Researcher: The target is a DUF3303 domain-containing protein from Rhodospirillaceae.

Target sequence: MKNFICVHEFKSESLQEKYFEAIRYFEDRSVSSIKDGKAHFLMNFNNGTESMKMFCWWEAVDADAIIEKLGEMNVFFETECIEMNNVFDTRTDQS

Starting nanobody: QVQLVESGGGLVQAGGSLRLSCGASGTGGPILNQGWYRQASGKQRELVASINLVGDTKYADSVKGRFTISRDNAKNTVYLQMNSLKPEDTAVYYCKAVLIAFWVSVDYWGQGTQVTVSS

Backbone model:
Amino acid sequence: MKNFICVHEFKSESLQEKYFEAIRYFEDRSVSSIKDGKAHFLMNFNNGTESMKMFCWWEAVDADAIIEKLGEMNVFFETECIEMNNVFDTRTDQS
Amino acid sequence: QVQLVESGGGLVQAGGSLRLSCGASGTGGPILNQGWYRQASGKQRELVASINLVGDTKYADSVKGRFTISRDNAKNTVYLQMNSLKPEDTAVYYCKAVLIAFWVSVDYWGQGTQVTVSS
């Protein structure tokens, strides 16, 4: 599994609005990508409707696996994934 | 609880028509994609027709020009108009709905409705 930073750009302001409306109805926050798959979502960074771009961190075998995992979410935005091999996380316990 | 209820199946002669309905309840929000799959005895389940959140439709090649999917957003219901039916259209037809669950989607399936086309 490799690390990817993905940029999602909403295809239109109308689709951005529909996306943020849809996620308000998210009912099961315990549904997670299990490590037994080809792509696992980790984090999303966004500014709501103030930005047409969102950024995600994924672990995946390749970028195509991420696009496949997104599935019907791809109706909202175009996605470009960039492989990133080095991660520095200041929250990691080093003591 | 999400529930999908199919109706409108039955027995029809070749060349006839049927209209399937699939009502969705307990969704809590918008449906990303909803459609119809069918499974003939001894075969794998296959896509027949689907419609997504923005109205894009997909059809199996075998049904193009004969079947039409439509949606009533007020009722959370999709319809499959099946015209010029053939014996090879005989199958159990399942409704499927795709809902958002965080950054992924979750599939929900109906119980299925039998369509039988006699020659």

Modeller: All structures and binding changes here are computed predictions, not measurements.

Researcher: Numbering sequentially along each chain, is the binder mutation Gly28Lys in CDR1 an upgrade?

Modeller: No, it's predicted to be a sideways move. Glycine grazes target Tyr25 and Glu27. Lysine rests against Tyr25, and CDR3 picks up contacts, without a clear benefit.

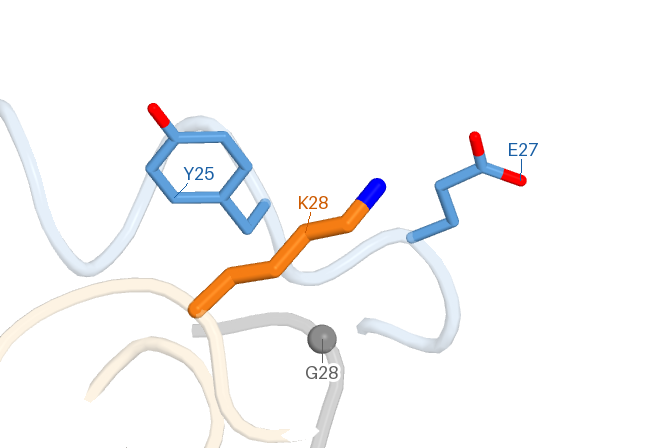
Gly28Lys near target Tyr25 and Glu27, with the old side chain gray, the new one orange and target residues blue. Here and below, any dashes link polar atoms that lie close in one sampled model; a bond that most other predictions lack is treated as absent in the text.

Researcher: Does binding survive Gly26Thr in CDR1 intact?

Modeller: Yes, intact in the model. Neither residue keeps steady contact with the target, and the parent sequence stays.

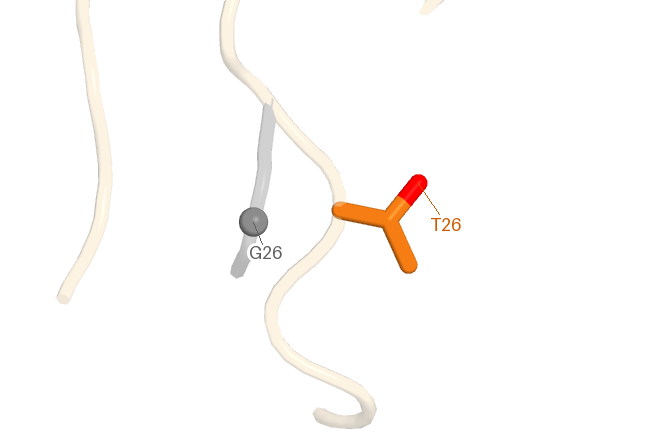
Gly26Thr, with the old binder laid onto the new pose and no target residue close enough to draw.

Researcher: Would Asn52Tyr in CDR2 hurt the binder's grip?

Modeller: Yes, it's expected to weaken binding. Asparagine only brushes target Glu72 and Val75. The variant has no reliable placement, so crowding by the larger ring is just a guess.

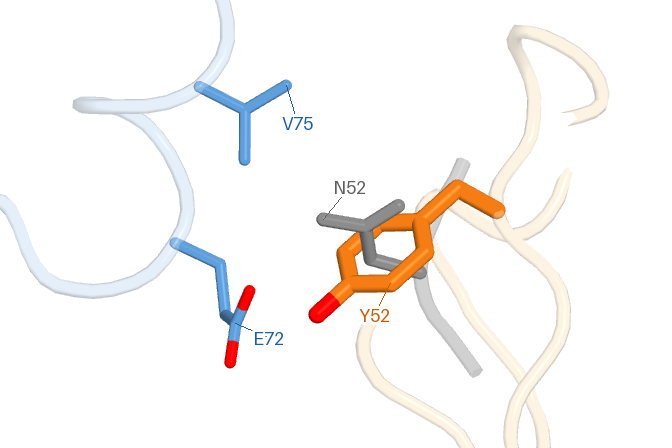
Asn52Tyr with target Glu72 and Val75.

Researcher: Is Phe102Ile in CDR3 an upgrade?

Modeller: No, it's a predicted downgrade. Phenylalanine lies against target Phe26 and Phe41, while isoleucine yields no dependable pose. Both are hydrophobic, so those target rings may prefer a flat aromatic partner.

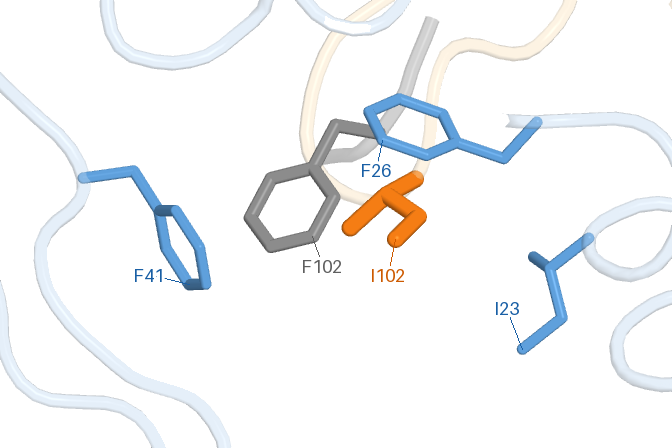
Phe102Ile with target Ile23, Phe26 and Phe41.

Researcher: Does binding survive Gly29Asn in CDR1 together with Ile100Met and Trp103Met in CDR3?

Modeller: Yes, and it improves in the model. Where glycine skims target Tyr25, asparagine touches Phe26 and hydrogen-bonds to the backbone of Glu27 and Asp28. Binder Met100 keeps isoleucine's contacts with target Ile23 and Met73, adding Tyr19 and Ala22.

Binder Met103 fills tryptophan's largely hydrophobic pocket of target His8, Phe41, Asn44, Met54, Cys56 and Phe77, giving up only Tyr19. No single mutation can take the credit, and all three enter the parent sequence.

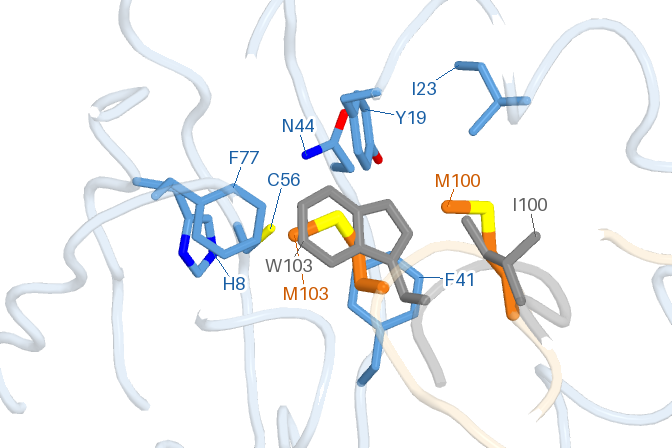
Trp103Met and Ile100Met with target His8, Tyr19, Ile23, Phe41, Asn44, Cys56 and Phe77.

Researcher: Would Val104Ile in CDR3 hurt the grip?

Modeller: No, predicted binding holds steady. Both side chains meet target Trp58 and Lys69, so the extra carbon finds no new partner.

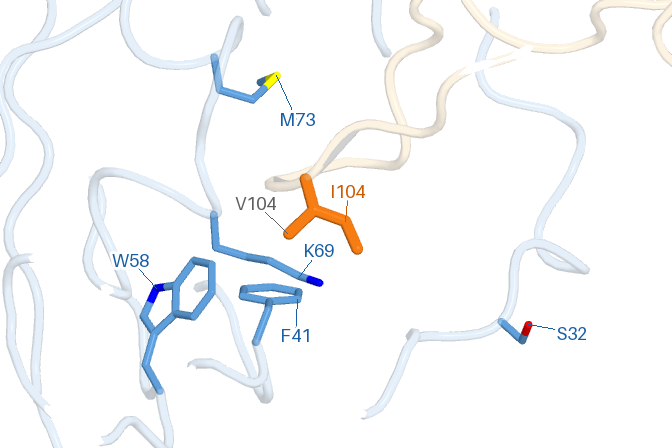
Val104Ile with target Phe41, Trp58 and Lys69.

Researcher: Is Leu32Phe in CDR1 an upgrade?

Modeller: No, it's computed as a sideways move. Either residue covers target Glu72, Met73 and Phe76. Nearby, binder Asn29 trades its backbone bonds to target Glu27 and Asp28 for one to Ile23.

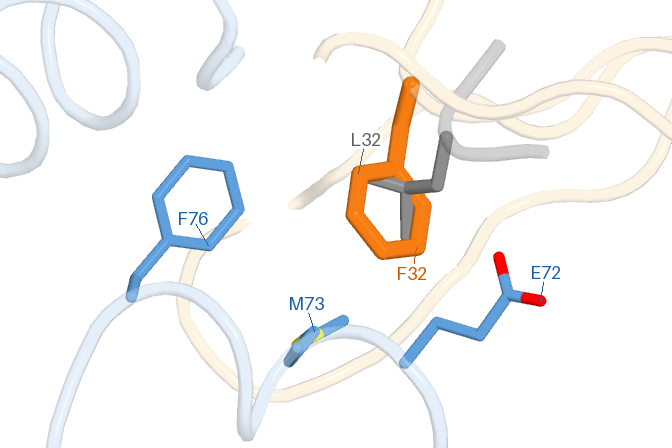
Leu32Phe with target Glu72, Met73 and Phe76.

Researcher: Does binding survive Val106Arg in CDR3?

Modeller: Yes, it's predicted to stay intact. Arginine leans on target Val31 as valine does, and its charge finds no partner.

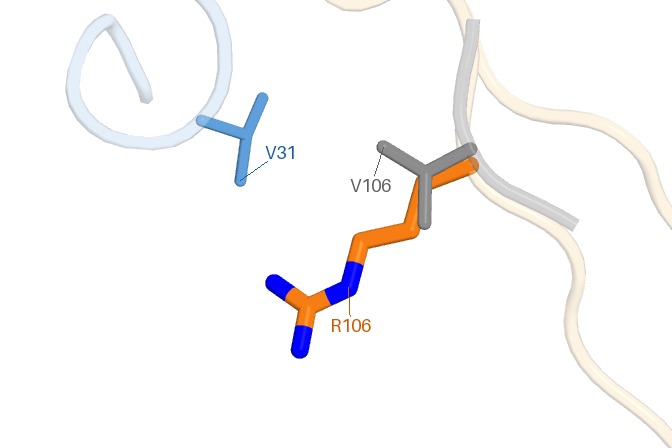
Val106Arg with target Val31.

Researcher: Would Tyr108Phe in CDR3 hurt the grip?

Modeller: No, binding is expected to hold. Neither ring engages the target consistently, so the hydroxyl seems dispensable.

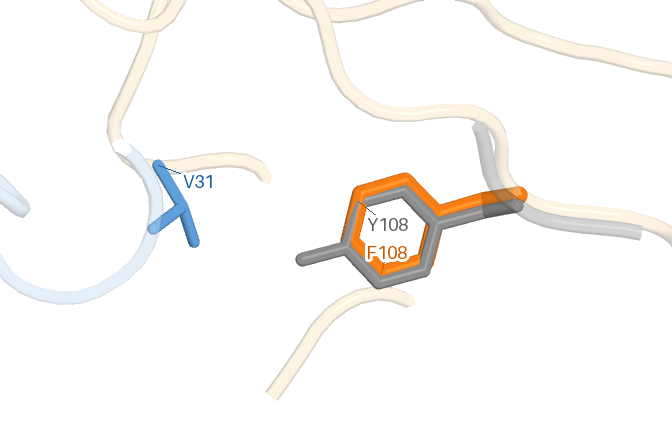
Tyr108Phe near target Val31.

Researcher: Is Phe102Trp an upgrade?

Modeller: No, the prediction is about level. Tryptophan keeps target Phe26 but exchanges Phe41 and Asn44 for Arg29, hydrogen-bonding to its backbone. A larger aromatic seems tolerated, but phenylalanine stays in the parent sequence.

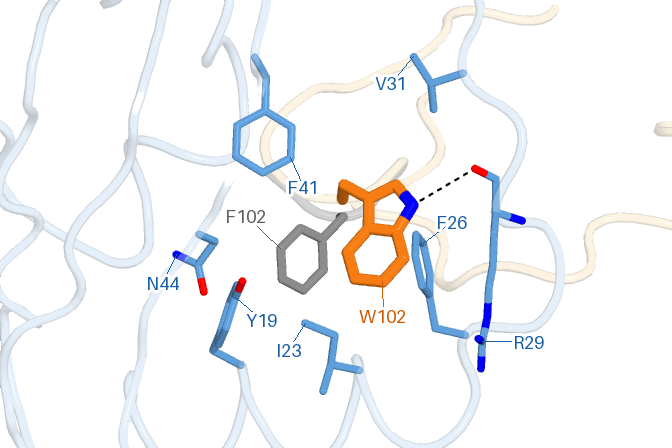
Phe102Trp with target Phe26, Arg29, Phe41 and Asn44.

Researcher: Does binding survive Asn33Ala in CDR1 combined with Met103Arg and Tyr108Trp?

Modeller: No, it weakens in the model. Alanine still touches target Glu72 but loses asparagine's hydrogen bond to it. Arginine retains only target Phe41 from methionine's pocket, and binder position 108 remains out of contact. Either the missing bond or a charge at a greasy site could be responsible.

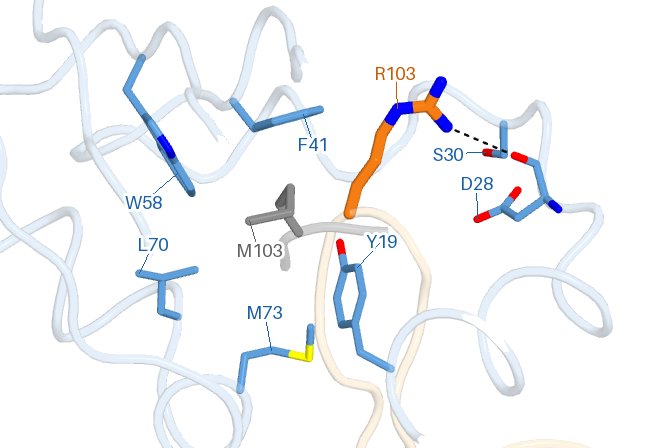
Met103Arg with target Tyr19, Phe41, Trp58 and Leu70.

Researcher: Would Ala101Ser in CDR3 hurt the grip?

Modeller: No, computed binding holds steady. Alanine sits against target Val31, while serine only skims Phe26, Val31 and Ser32, apparently at little cost.

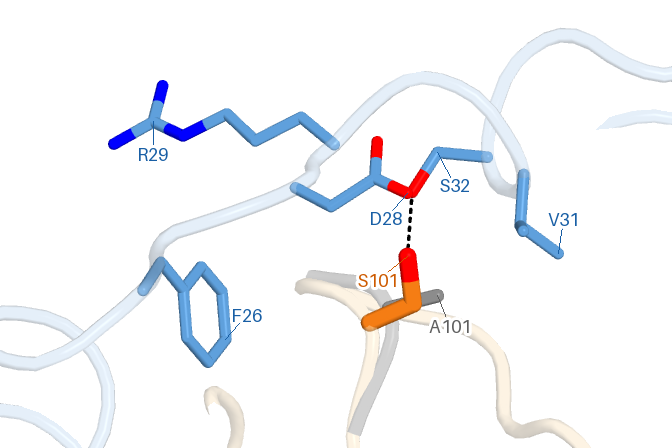
Ala101Ser with target Phe26, Val31 and Ser32.

Researcher: Is Met103Lys an upgrade?

Modeller: No, it's a predicted downgrade. Lysine hydrogen-bonds to target Tyr19 and keeps Phe41 and Asn44, but abandons His8, Met54, Cys56 and Phe77. The two side chains are similarly long and flexible, which suggests that the pocket resists burying a charge.

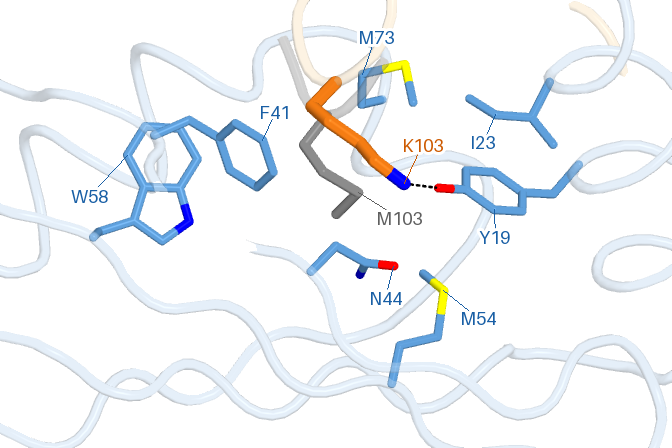
Met103Lys with target Tyr19, Phe41, Asn44 and Met54.

Researcher: Does binding survive Asn29Arg, Met103Val and Tyr108Ile together?

Modeller: No, it's expected to weaken. Arginine keeps target Phe26 but loses the backbone bonds to Glu27 and Asp28. Valine reaches only target Phe41 and Cys56, so it may be too short for the pocket. Isoleucine, like tyrosine, makes no lasting contact. Their separate effects are unresolved.

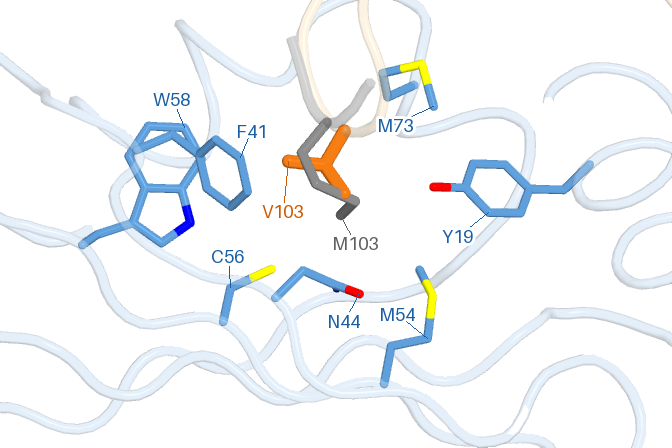
Met103Val with target Phe41, Asn44, Met54 and Cys56.

Researcher: Would Phe102Tyr hurt the grip?

Modeller: No, it's predicted to improve it. Tyrosine keeps target Phe26, Phe41 and Asn44, adds Ile23 and hydrogen-bonds to Asn44. It plausibly gains by preserving the ring's fit while offering a polar tip. Tyr102 joins the parent sequence.

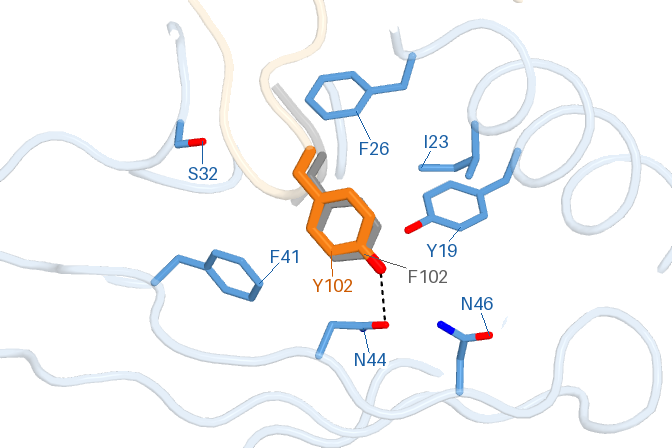
Phe102Tyr with target Ile23, Phe26, Phe41 and Asn44.

Researcher: Is the combination of Asn29Ser, Leu32Gly and Met103Asn an upgrade?

Modeller: No, it's a large predicted downgrade, with no trustworthy pose. The mutations replace the asparagine bonded to target Glu27 and Asp28, strip away the leucine covering Met73 and Phe76, and put a short polar group at the pocket position. Any of these could contribute.

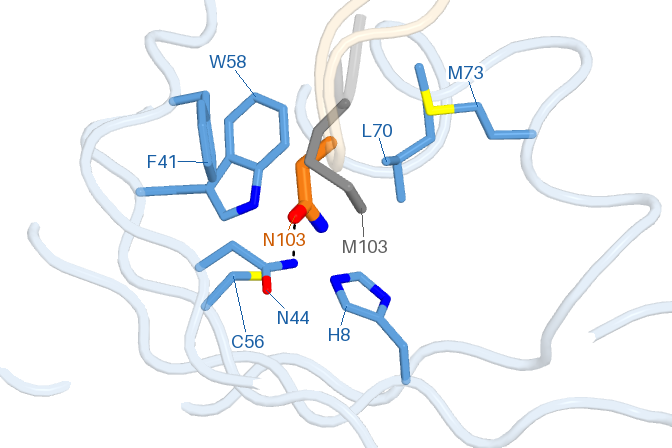
Met103Asn with target His8, Phe41, Asn44, Cys56 and Leu70.

Researcher: Does binding survive Met103Tyr?

Modeller: No, it weakens sharply in the model, and the binder has no convincing placement. Methionine here contacts target His8, Phe41, Met54, Cys56, Leu70 and Phe77. The starting tryptophan fits, so size alone is a poor explanation. Tyrosine's shape or hydroxyl may be the problem.

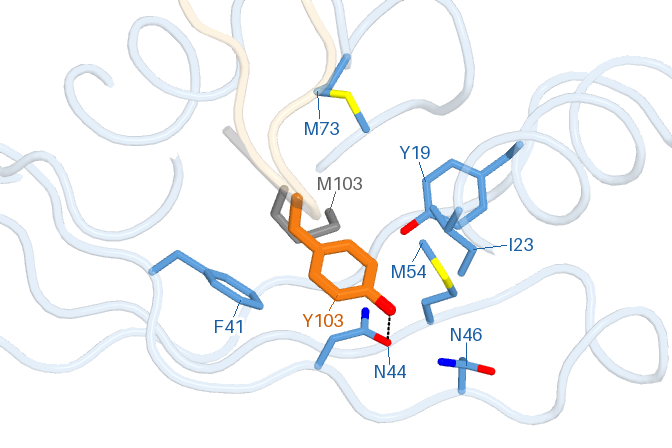
Met103Tyr with target Phe41, Asn44, Met54 and Met73.

Researcher: Would Gly28Tyr and Tyr102Ser, along with Leu53Phe in CDR2, hurt the grip?

Modeller: Yes, they're predicted to weaken it. Binder Tyr28 loses glycine's backbone bond with target Glu27 and only grazes Tyr25. Binder Phe53 keeps target Phe76 and adds Lys18. Serine retains only target Phe26, dropping Ile23, Phe41 and Asn44. That loss fits the apparent need for a ring, though this variant doesn't isolate it.

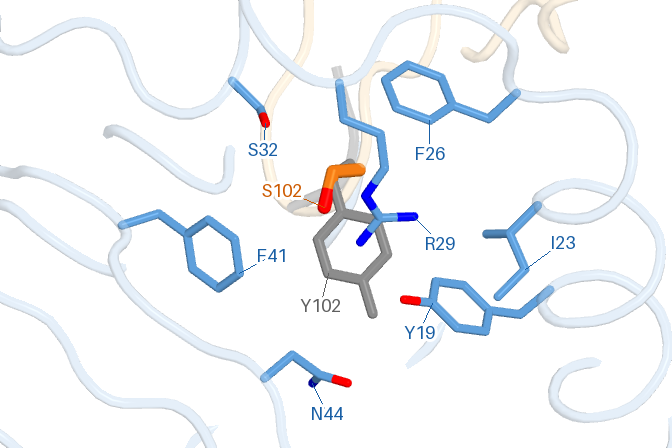
Tyr102Ser with target Ile23, Phe26, Phe41 and Asn44.

Researcher: Is Val104Pro an upgrade?

Modeller: Yes, it's a predicted upgrade, and it enters the parent sequence. Proline keeps target Trp58 and Lys69 and adds Phe41. The backbones of binder Ala101 and Ser105 gain hydrogen bonds to target Ser32 and Lys69, respectively. Since the bulkier isoleucine brings no gain, proline may help by restraining the loop in a suitable shape.

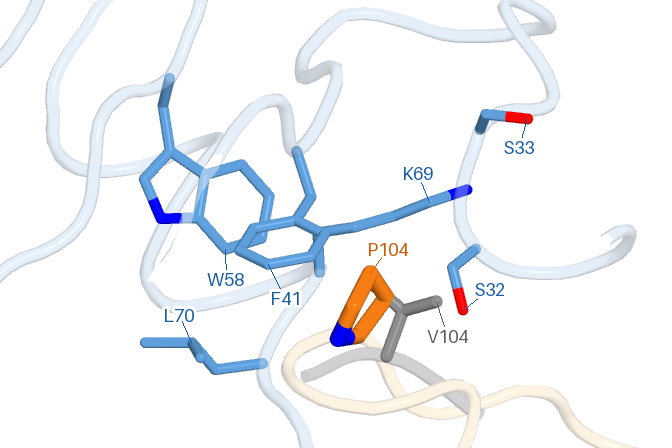
Val104Pro with target Ser32, Phe41, Trp58 and Lys69.

Researcher: Which design is best overall?

Modeller: The one carrying Gly29Asn, Ile100Met, Phe102Tyr, Trp103Met and Val104Pro. It is predicted to bind far better than the start, with a confidently modelled interface.

Its sequence is: QVQLVESGGGLVQAGGSLRLSCGASGTGNPILNQGWYRQASGKQRELVASINLVGDTKYADSVKGRFTISRDNAKNTVYLQMNSLKPEDTAVYYCKAVLMAYMPSVDYWGQGTQVTVSS

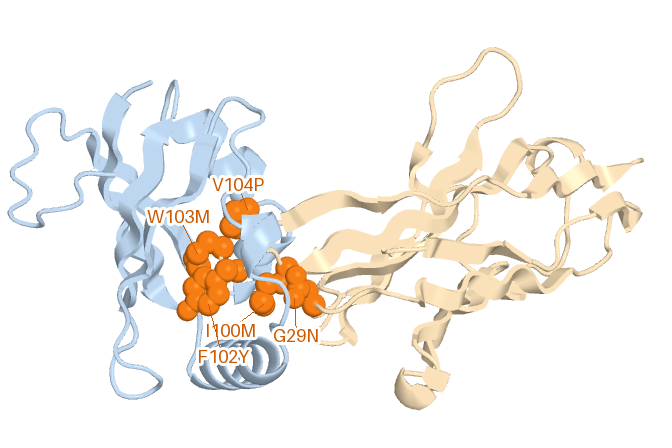
The whole final complex, with the target pale blue, the binder pale orange and side chains that differ from the start as orange spheres.

Researcher: What does this target want from a binder?

Modeller: The predictions favor an interface centred on CDR3. Binder position 103 needs a long hydrophobic side chain, such as methionine, for the pocket around target Phe41, Met54, Cys56 and Phe77. Position 102 needs an aromatic against target Phe26 and Phe41, preferably tyrosine, although its hydrogen bond to Asn44 doesn't persist in the final model. Proline suits 104, beside target Trp58, and methionine at 100 covers target Ile23 and Met73.

In CDR1, they favor leucine or phenylalanine at 32, against target Phe76. Asparagines at 29 and 33 supply hydrogen bonds to the target's Glu27–Asp28 backbone and Glu72, though neither is tested alone. Binder positions 26, 106 and 108 look tolerant. The models argue against tyrosine at 52, non-aromatic residues at 102, and positively charged, short or tyrosine side chains at 103.